User: A methionine on one helix of SH3 domain-binding glutamic acid-rich-like protein lies in the site this nanobody is modelled against.

The target sequence: MSEIRVYYSSVSGCLKTKKQQQHILMVLDGRKIVHTDVDVTQDPENKDKMRRIACNDAALPPQICNGDQYCGDYEGFLNAVEEEKLTEFLKL

The starting nanobody: QLQLVESGGGLVQAGGSLRLSCTASGSADIMGWFRQGPGKEREFVAYIWVDDGEPYYADSVKGRFTISRDNAKNTLYLQMNSLKSEDTAVYYCAALNFFGSRRPVWGKGTRVTVSS

In silico complex, binder last:
Amino acid sequence: MSEIRVYYSSVSGCLKTKKQQQHILMVLDGRKIVHTDVDVTQDPENKDKMRRIACNDAALPPQICNGDQYCGDYEGFLNAVEEEKLTEFLKL
Amino acid sequence: QLQLVESGGGLVQAGGSLRLSCTASGSADIMGWFRQGPGKEREFVAYIWVDDGEPYYADSVKGRFTISRDNAKNTLYLQMNSLKSEDTAVYYCAALNFFGSRRPVWGKGTRVTVSS
């Protein structure tokens, strides 16, 4: 069973972050990739875990992981989509 | 309930053009097109962000396809130029309301066949 998680913010004052999160969800659903969405504004532990997995105390959503393995941020996701390497990016 | 109706598919010769339409019955934050060719997985083609009209294209269609939206008609378009046999696929309209269900809604698809 895939443990893909997308850390996101349901409260976004930044259009850039909103667009990035929307793009990820469209592609994952279009590829029928099972995933769980984790709202970092719902519980401080969610943001702490996102940053711990990313090994980056300043990490901001969106961030993508597979179980305890860090996959990357939006830039990594976008590069993977453009290179047709999304499966490798998600460590599937 | 958000519903999507595609139209404009058909048979076209290589090098030709075709315009797809998708009419939405409700609001969305992002709309776009995916396609599925014979024996292939569904792949993205293009998106447009409704708020500012910013488009994003797959590398395979850049320069040949143009996505646009008519706000008054709540209709998404895909202008496809310089068509190739590789563009043969069922084209699906998709729309997402991110702060609603966060699940994209999909149309039934419209078939595009590019003959050589």

How do the two meet?

Model: That methionine is target Met26, surrounded by binder Ile30, Phe34, Leu96 and Pro104. Nearby, target Lys19 forms salt bridges with binder Asp52 and Glu54. Numbering is sequential along each chain, with no antibody scheme. All structures and binding outcomes here are computer predictions, not measurements. Each design is made from, and compared with, the best design so far.

User: Binder Arg102 hydrogen-bonds to target Tyr8 and rests against it and Leu25. What does p.Arg102Thr do?

Model: It is predicted to be beneficial and is carried forward. Thr102 still touches target Tyr8 and Leu25 and now hydrogen-bonds to Asp37. Binder Arg103 gains a salt bridge to target Asp37 and a hydrogen bond to the His35 backbone, so the shorter residue may let its neighbour settle in.

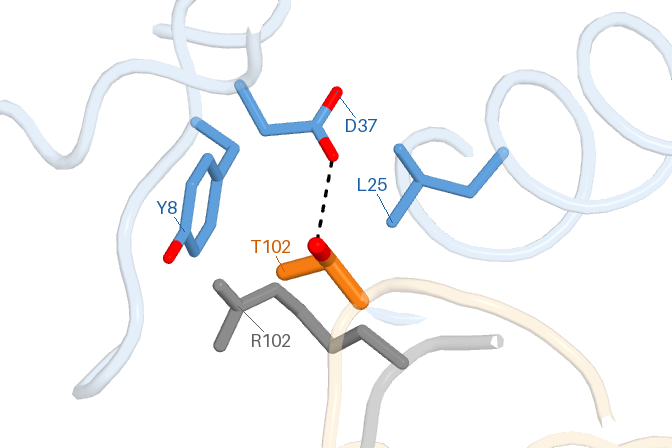
The p.Arg102Thr change, with the old side chain gray, the new one orange, and target Tyr8, Leu25 and Asp37 blue. These views use one predicted model apiece and draw its polar contacts as dashes; the description keeps to bonds found in a majority of the models.

User: What about p.Phe98Met with p.Gly100Ser? Binder Phe98 lies against target Tyr8 and Leu25, while Gly100 has no stable contact.

Model: The pair is predicted to be advantageous, and both stay. Met98 keeps those partners and also reaches target Gln21 and Gln22; Ser100 finds none. Binder Asp29 trades its salt bridge with target Lys18 for contact with Gln22. Flexible methionine may follow the helix better than a rigid ring, but neither change can be credited alone.

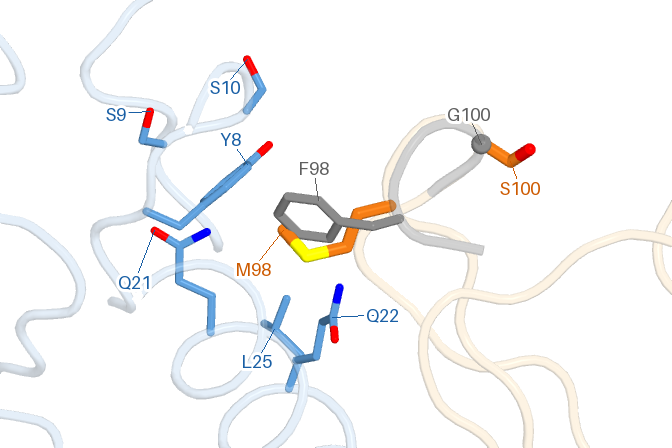
The p.Phe98Met and p.Gly100Ser changes, with target Tyr8, Gln21, Gln22 and Leu25.

User: Binder Trp49 touches target Lys19 and His23, Asp51 touches Leu15, and Tyr56 meets His23, Leu78 and Glu82. How do p.Trp49Tyr, p.Asp51Phe and p.Tyr56Asn fare?

Model: Together they are predicted to be beneficial, giving the best design so far. Tyr49 preserves a hydrogen bond to the target Lys19 backbone, Phe51 rests on target Leu15, and Asn56 loses the tyrosine's contacts. A nonpolar ring plausibly suits leucine better than a carboxylate does, although its share is unknown.

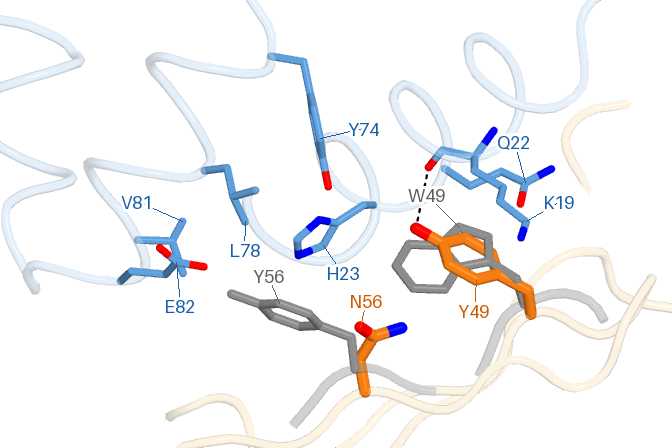
The p.Trp49Tyr and p.Tyr56Asn changes, with target Lys19, His23, Leu78 and Glu82.

User: Binder Tyr47 hydrogen-bonds to target His23, and Arg103 holds target His35 and Asp37. What follows from p.Tyr47Trp with p.Arg103Asn?

Model: This design is predicted to be strongly deleterious and is dropped. Trp47 touches target His23 and Val27 without the hydrogen bond, and Asn103 only grazes Asp37. Lost polar bonds at either position could be responsible.

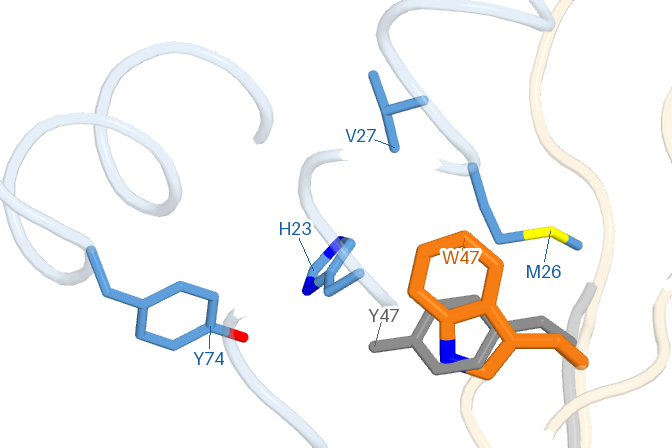
The p.Tyr47Trp change, with target His23, Met26, Val27 and Tyr74.

User: And p.Ile30Gly? Binder Ile30 sits against target Gln22 and Met26.

Model: That is predicted to be damaging, so isoleucine stays. Glycine hardly reaches either residue. Binder Asp29 and Tyr47 gain hydrogen bonds to target Gln22, but these apparently cannot replace the missing nonpolar bulk.

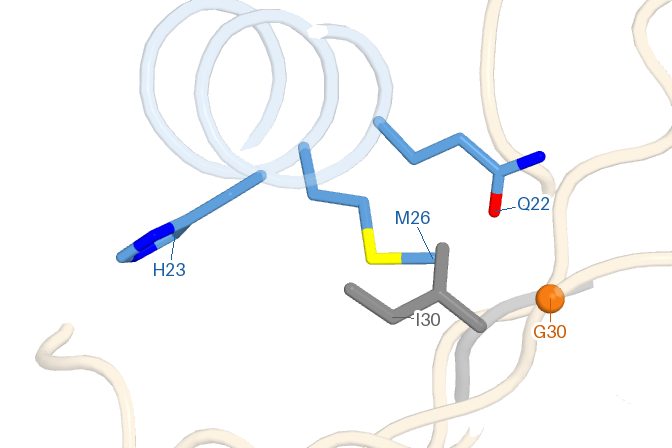
The p.Ile30Gly change, with target Gln22, His23 and Met26.

User: Suppose p.Ile30Leu, p.Tyr47His and p.Asp52Ser come together. On the target, the isoleucine touches Gln22 and Met26, the tyrosine bonds to His23, and the aspartate pairs with Lys19.

Model: The combination is predicted to be severely damaging, and none of it is kept. Leu30 retains the packing, His47 touches target His23 without a hydrogen bond, and Ser52 offers Lys19 a hydrogen bond in place of a salt bridge. The altered polar contacts are the likelier causes.

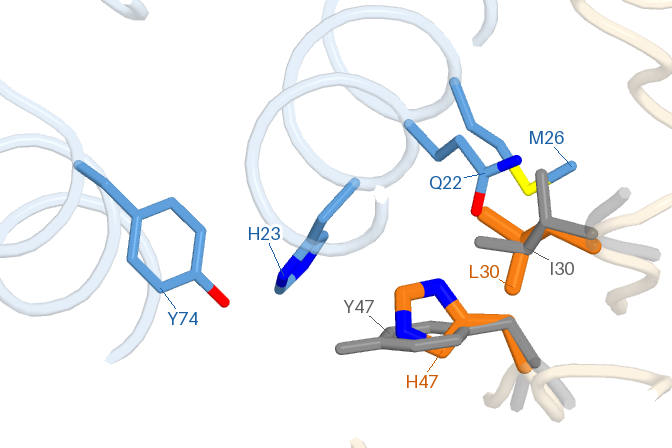
The p.Ile30Leu and p.Tyr47His changes, with target Gln22, His23 and Met26.

User: Binder Gly53 makes no lasting contact with the target. What happens with p.Gly53Asp?

Model: It is predicted to be neutral and is not adopted. Asp53 finds no partner either, which suggests that an extra acid adds little unless it can reach a positive charge.

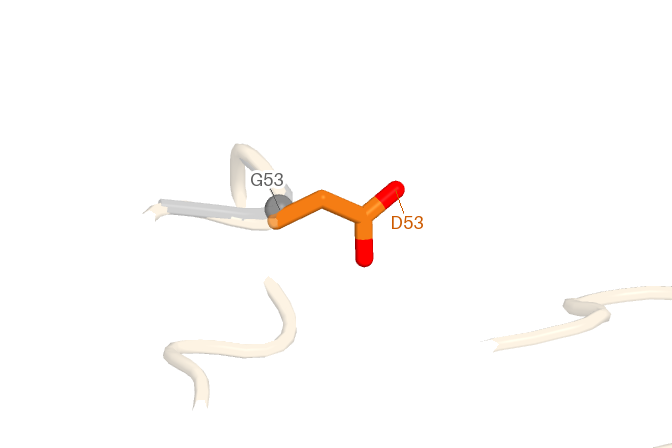
The p.Gly53Asp change, with no target residue near enough to draw.

User: Binder Asp29 leans on target Gln22. How does p.Asp29Leu compare?

Model: Leucine is predicted to be deleterious, so aspartate remains. Leu29 still touches target Gln22, while binder Met98 loses target Leu25 and binder Arg42 loses a hydrogen bond to the target Gly30 backbone. The binder may shift slightly, but the local contact does not explain the result.

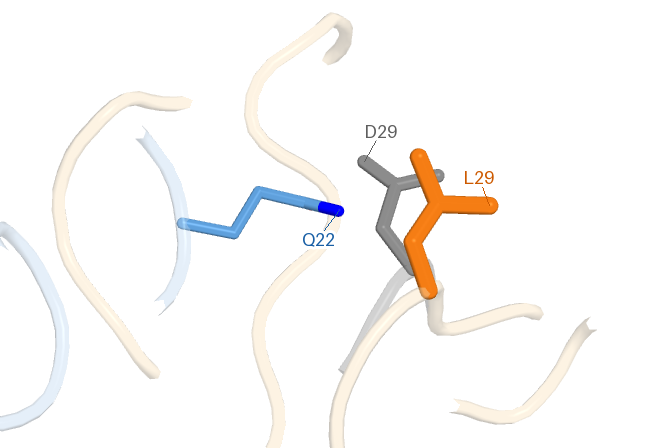
The binder's p.Asp29Leu change, with target Gln22.

User: What does p.Ile30Leu do alone, where isoleucine meets target Gln22 and Met26?

Model: It is predicted to be tolerated, with no clear gain, and Ile30 is retained. Leucine covers the same residues, so similar aliphatic bulk seems sufficient. This points toward p.Tyr47His, p.Asp52Ser or both as the trouble in the earlier combination.

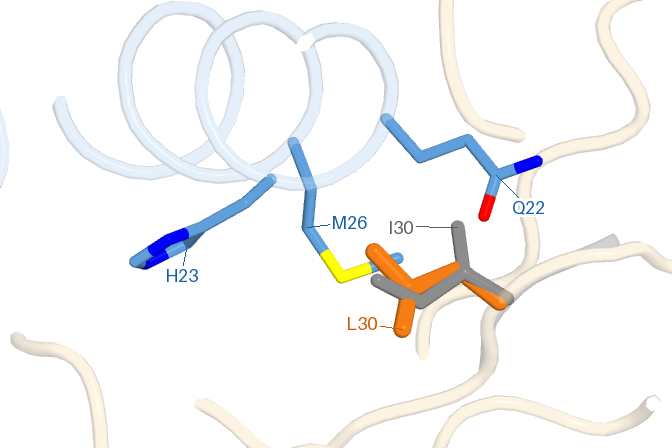
The p.Ile30Leu change, with target Gln22, His23 and Met26.

User: Binder Phe51 rests on target Leu15. What about p.Phe51Tyr?

Model: The change is predicted to be neutral, and phenylalanine stays. Tyr51 makes the same contact, so the ring probably does the work while the hydroxyl adds nothing evident.

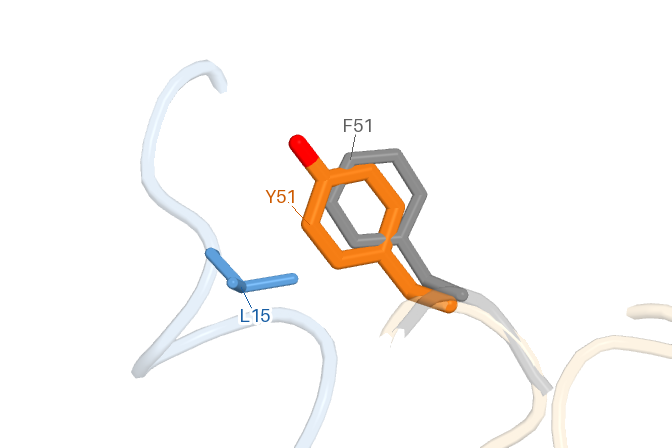
The p.Phe51Tyr change, with target Leu15.

User: Binder Arg103 bonds to the target His35 backbone and forms a salt bridge with Asp37. What is the effect of p.Arg103His?

Model: Histidine is predicted to be tolerated, about level with arginine, which remains. It gives up those contacts but hydrogen-bonds to target Asp29, whose backbone also gains a bond from binder Arg42. One polar attachment may compensate for another.

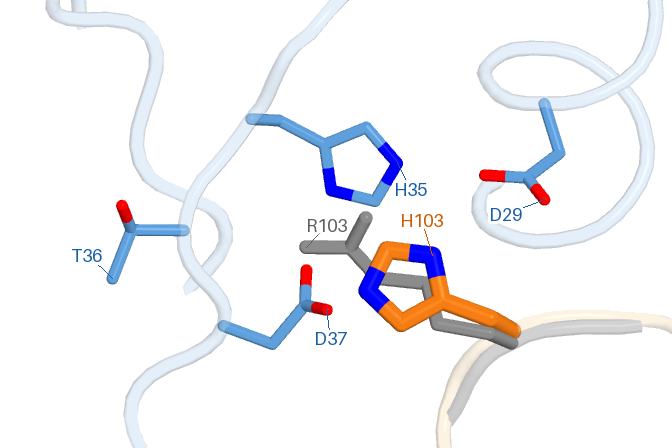
The p.Arg103His change, with target Asp29, His35 and Asp37.

User: And p.Asp52Phe, where the binder's aspartate pairs with target Lys19?

Model: It is predicted to be highly deleterious and is discarded. Phe52 lies against target Leu15 and Lys19, but the salt bridge is gone. Nonpolar contact seems a poor substitute for matching the lysine's charge.

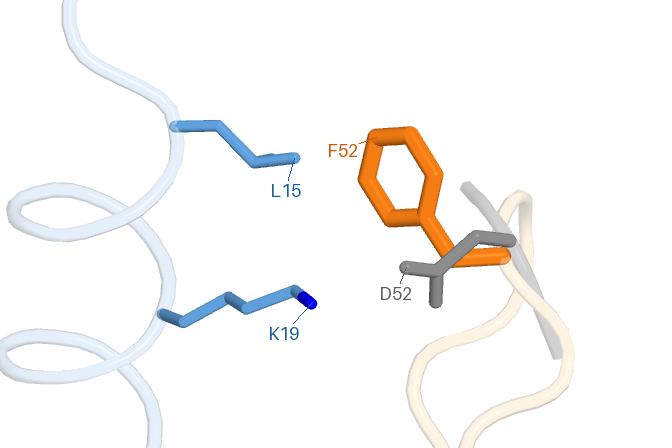
The p.Asp52Phe change, with target Leu15 and Lys19.

User: Consider p.Ile30Leu, p.Asn56Tyr and p.Ser100Val. Binder Ile30 touches target Gln22 and Met26, and the others have no regular partner.

Model: Overall, this design is predicted to be neutral, and it is not taken forward. Leu30 packs as isoleucine does, Val100 stays unengaged, and Tyr56 regains target His23, Leu78 and a hydrogen bond to Glu82. A broader interface need not improve predicted binding.

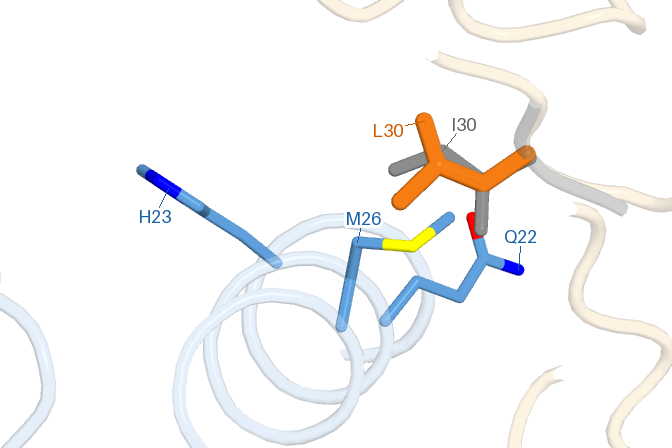
The p.Ile30Leu change in this combination, with target Gln22, His23 and Met26.

User: Binder Thr102 touches target Tyr8 and Leu25 and hydrogen-bonds to Asp37. What does p.Thr102Arg do in the present setting?

Model: The reversal is predicted to be very damaging, so threonine stays. Arginine recovers its bond to target Tyr8 but loses Leu25 and Asp37. Both directions of this swap suggest that a compact polar residue fits better.

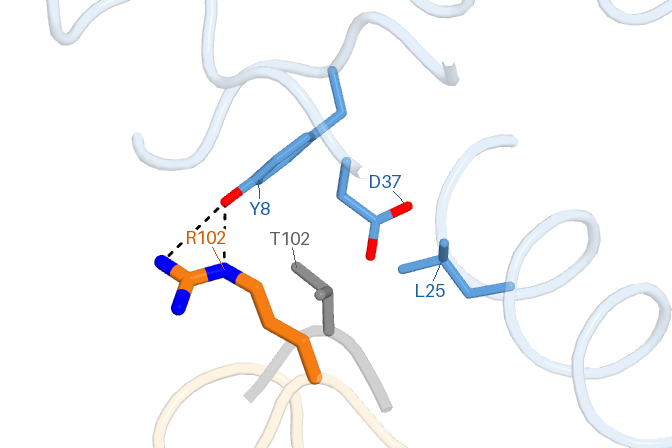
The p.Thr102Arg change, with target Tyr8, Leu25 and Asp37.

User: Binder Gly32 only brushes target Met26. How does p.Gly32Ala fare?

Model: It is predicted to be advantageous and joins the best design so far. Ala32 now sits against target Met26, its methyl group probably filling a small gap beside that nonpolar side chain.

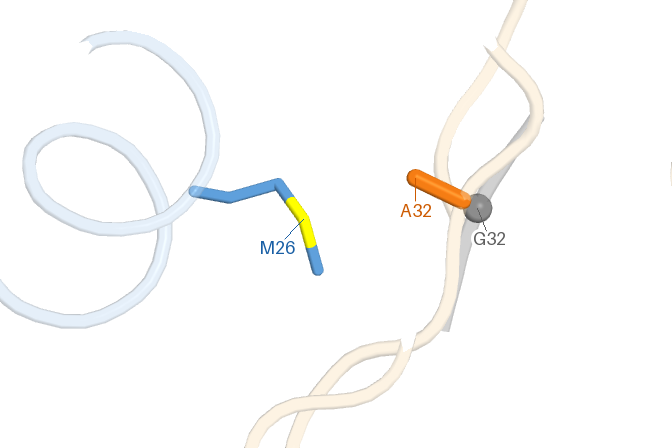
The p.Gly32Ala change, with target Met26.

User: Binder Leu96 lies against target Gln22 and Leu25. How does p.Leu96Phe fare?

Model: Phenylalanine is predicted to be strongly deleterious, and leucine is kept. The ring adds contact with target Met26, but binder Asp29 loses target Gln22 and binder Arg42 loses target Lys32. Extra bulk here may push other parts of the interface apart.

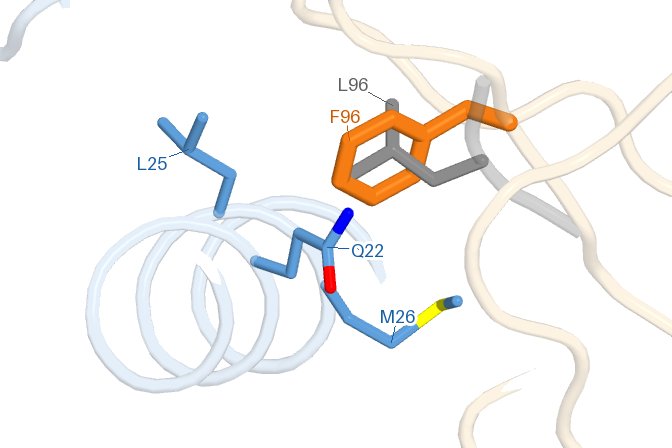
The p.Leu96Phe change, with target Gln22, Leu25 and Met26.

User: What about p.Ala32Gly, p.Tyr49Trp and p.Met98Phe? On the target, the alanine touches Met26, the tyrosine bonds to the Lys19 backbone, and the methionine spans Tyr8, Gln21, Gln22 and Leu25.

Model: Restoring these starting residues is predicted to be severely damaging, so the design is set aside. Gly32 scarcely reaches target Met26, Trp49 touches Lys19 without the backbone bond, and Phe98 misses Gln21. The earlier single change suggests that losing alanine contributes; the other shares remain unresolved.

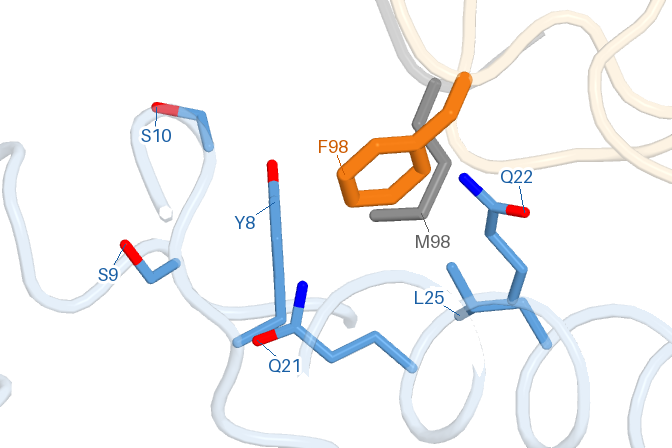
The p.Met98Phe change, with target Tyr8, Gln21, Gln22 and Leu25.

User: And p.Arg103Ile, replacing the binder arginine that engages target His35 and Asp37?

Model: That is predicted to be highly damaging, and arginine stays. Ile103 loses those contacts and only skims target Asp29. Since histidine is tolerated, the position seems to need a side chain that reaches a hydrogen-bond partner, though not necessarily a salt bridge.

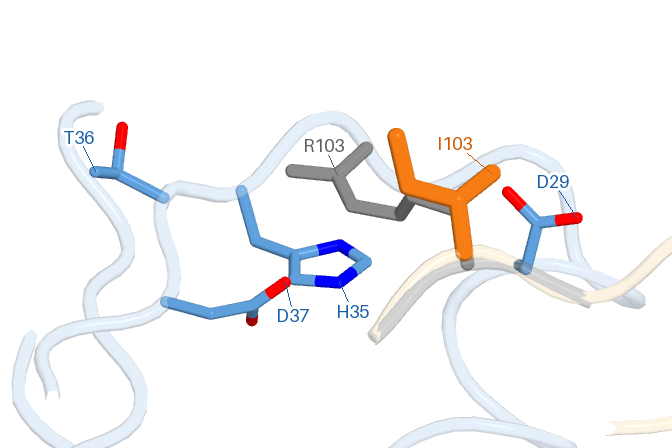
The p.Arg103Ile change, with target Asp29, His35 and Asp37.

User: Which design is best overall?

Model: The one carrying p.Gly32Ala, p.Trp49Tyr, p.Asp51Phe, p.Tyr56Asn, p.Phe98Met, p.Gly100Ser and p.Arg102Thr. Its predicted binding is far better than the starting design's, and its interface is modelled with confidence.

Its sequence: QLQLVESGGGLVQAGGSLRLSCTASGSADIMAWFRQGPGKEREFVAYIYVFDGEPNYADSVKGRFTISRDNAKNTLYLQMNSLKSEDTAVYYCAALNMFSSTRPVWGKGTRVTVSS

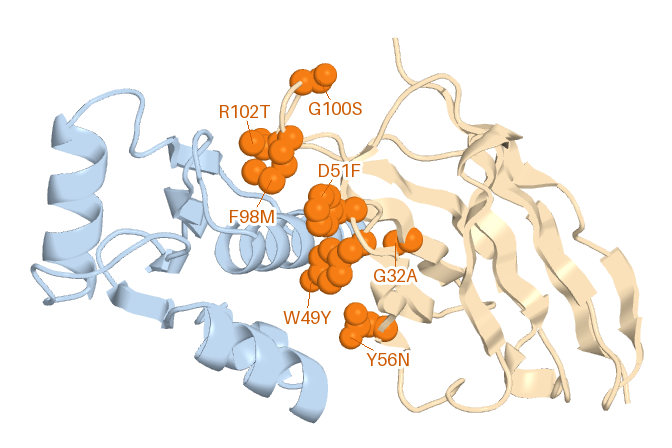
The whole final complex, with the target pale blue, the binder pale orange, and side chains that differ from the start as orange spheres.

User: What does this target want from a binder?

Model: The predictions favor closely fitted nonpolar side chains over target Gln22, Leu25 and Met26: isoleucine or leucine at binder position 30, alanine at 32 and leucine at 96. Binder Met98, Tyr49 and Phe51 extend the interface, though they enter only as parts of combinations.

Around that core, the predictions favor polar attachments: binder Asp52 beside target Lys19, Thr102 beside target Asp37, and arginine or histidine at binder position 103. Binder Tyr47 probably helps through its bond to target His23, while positions 53, 56 and 100 appear more permissive.

They disfavor stripping the side chain from binder position 30, enlarging 96 to phenylalanine or 102 to arginine, and putting nonpolar residues in place of binder Asp29, Asp52 or Arg103.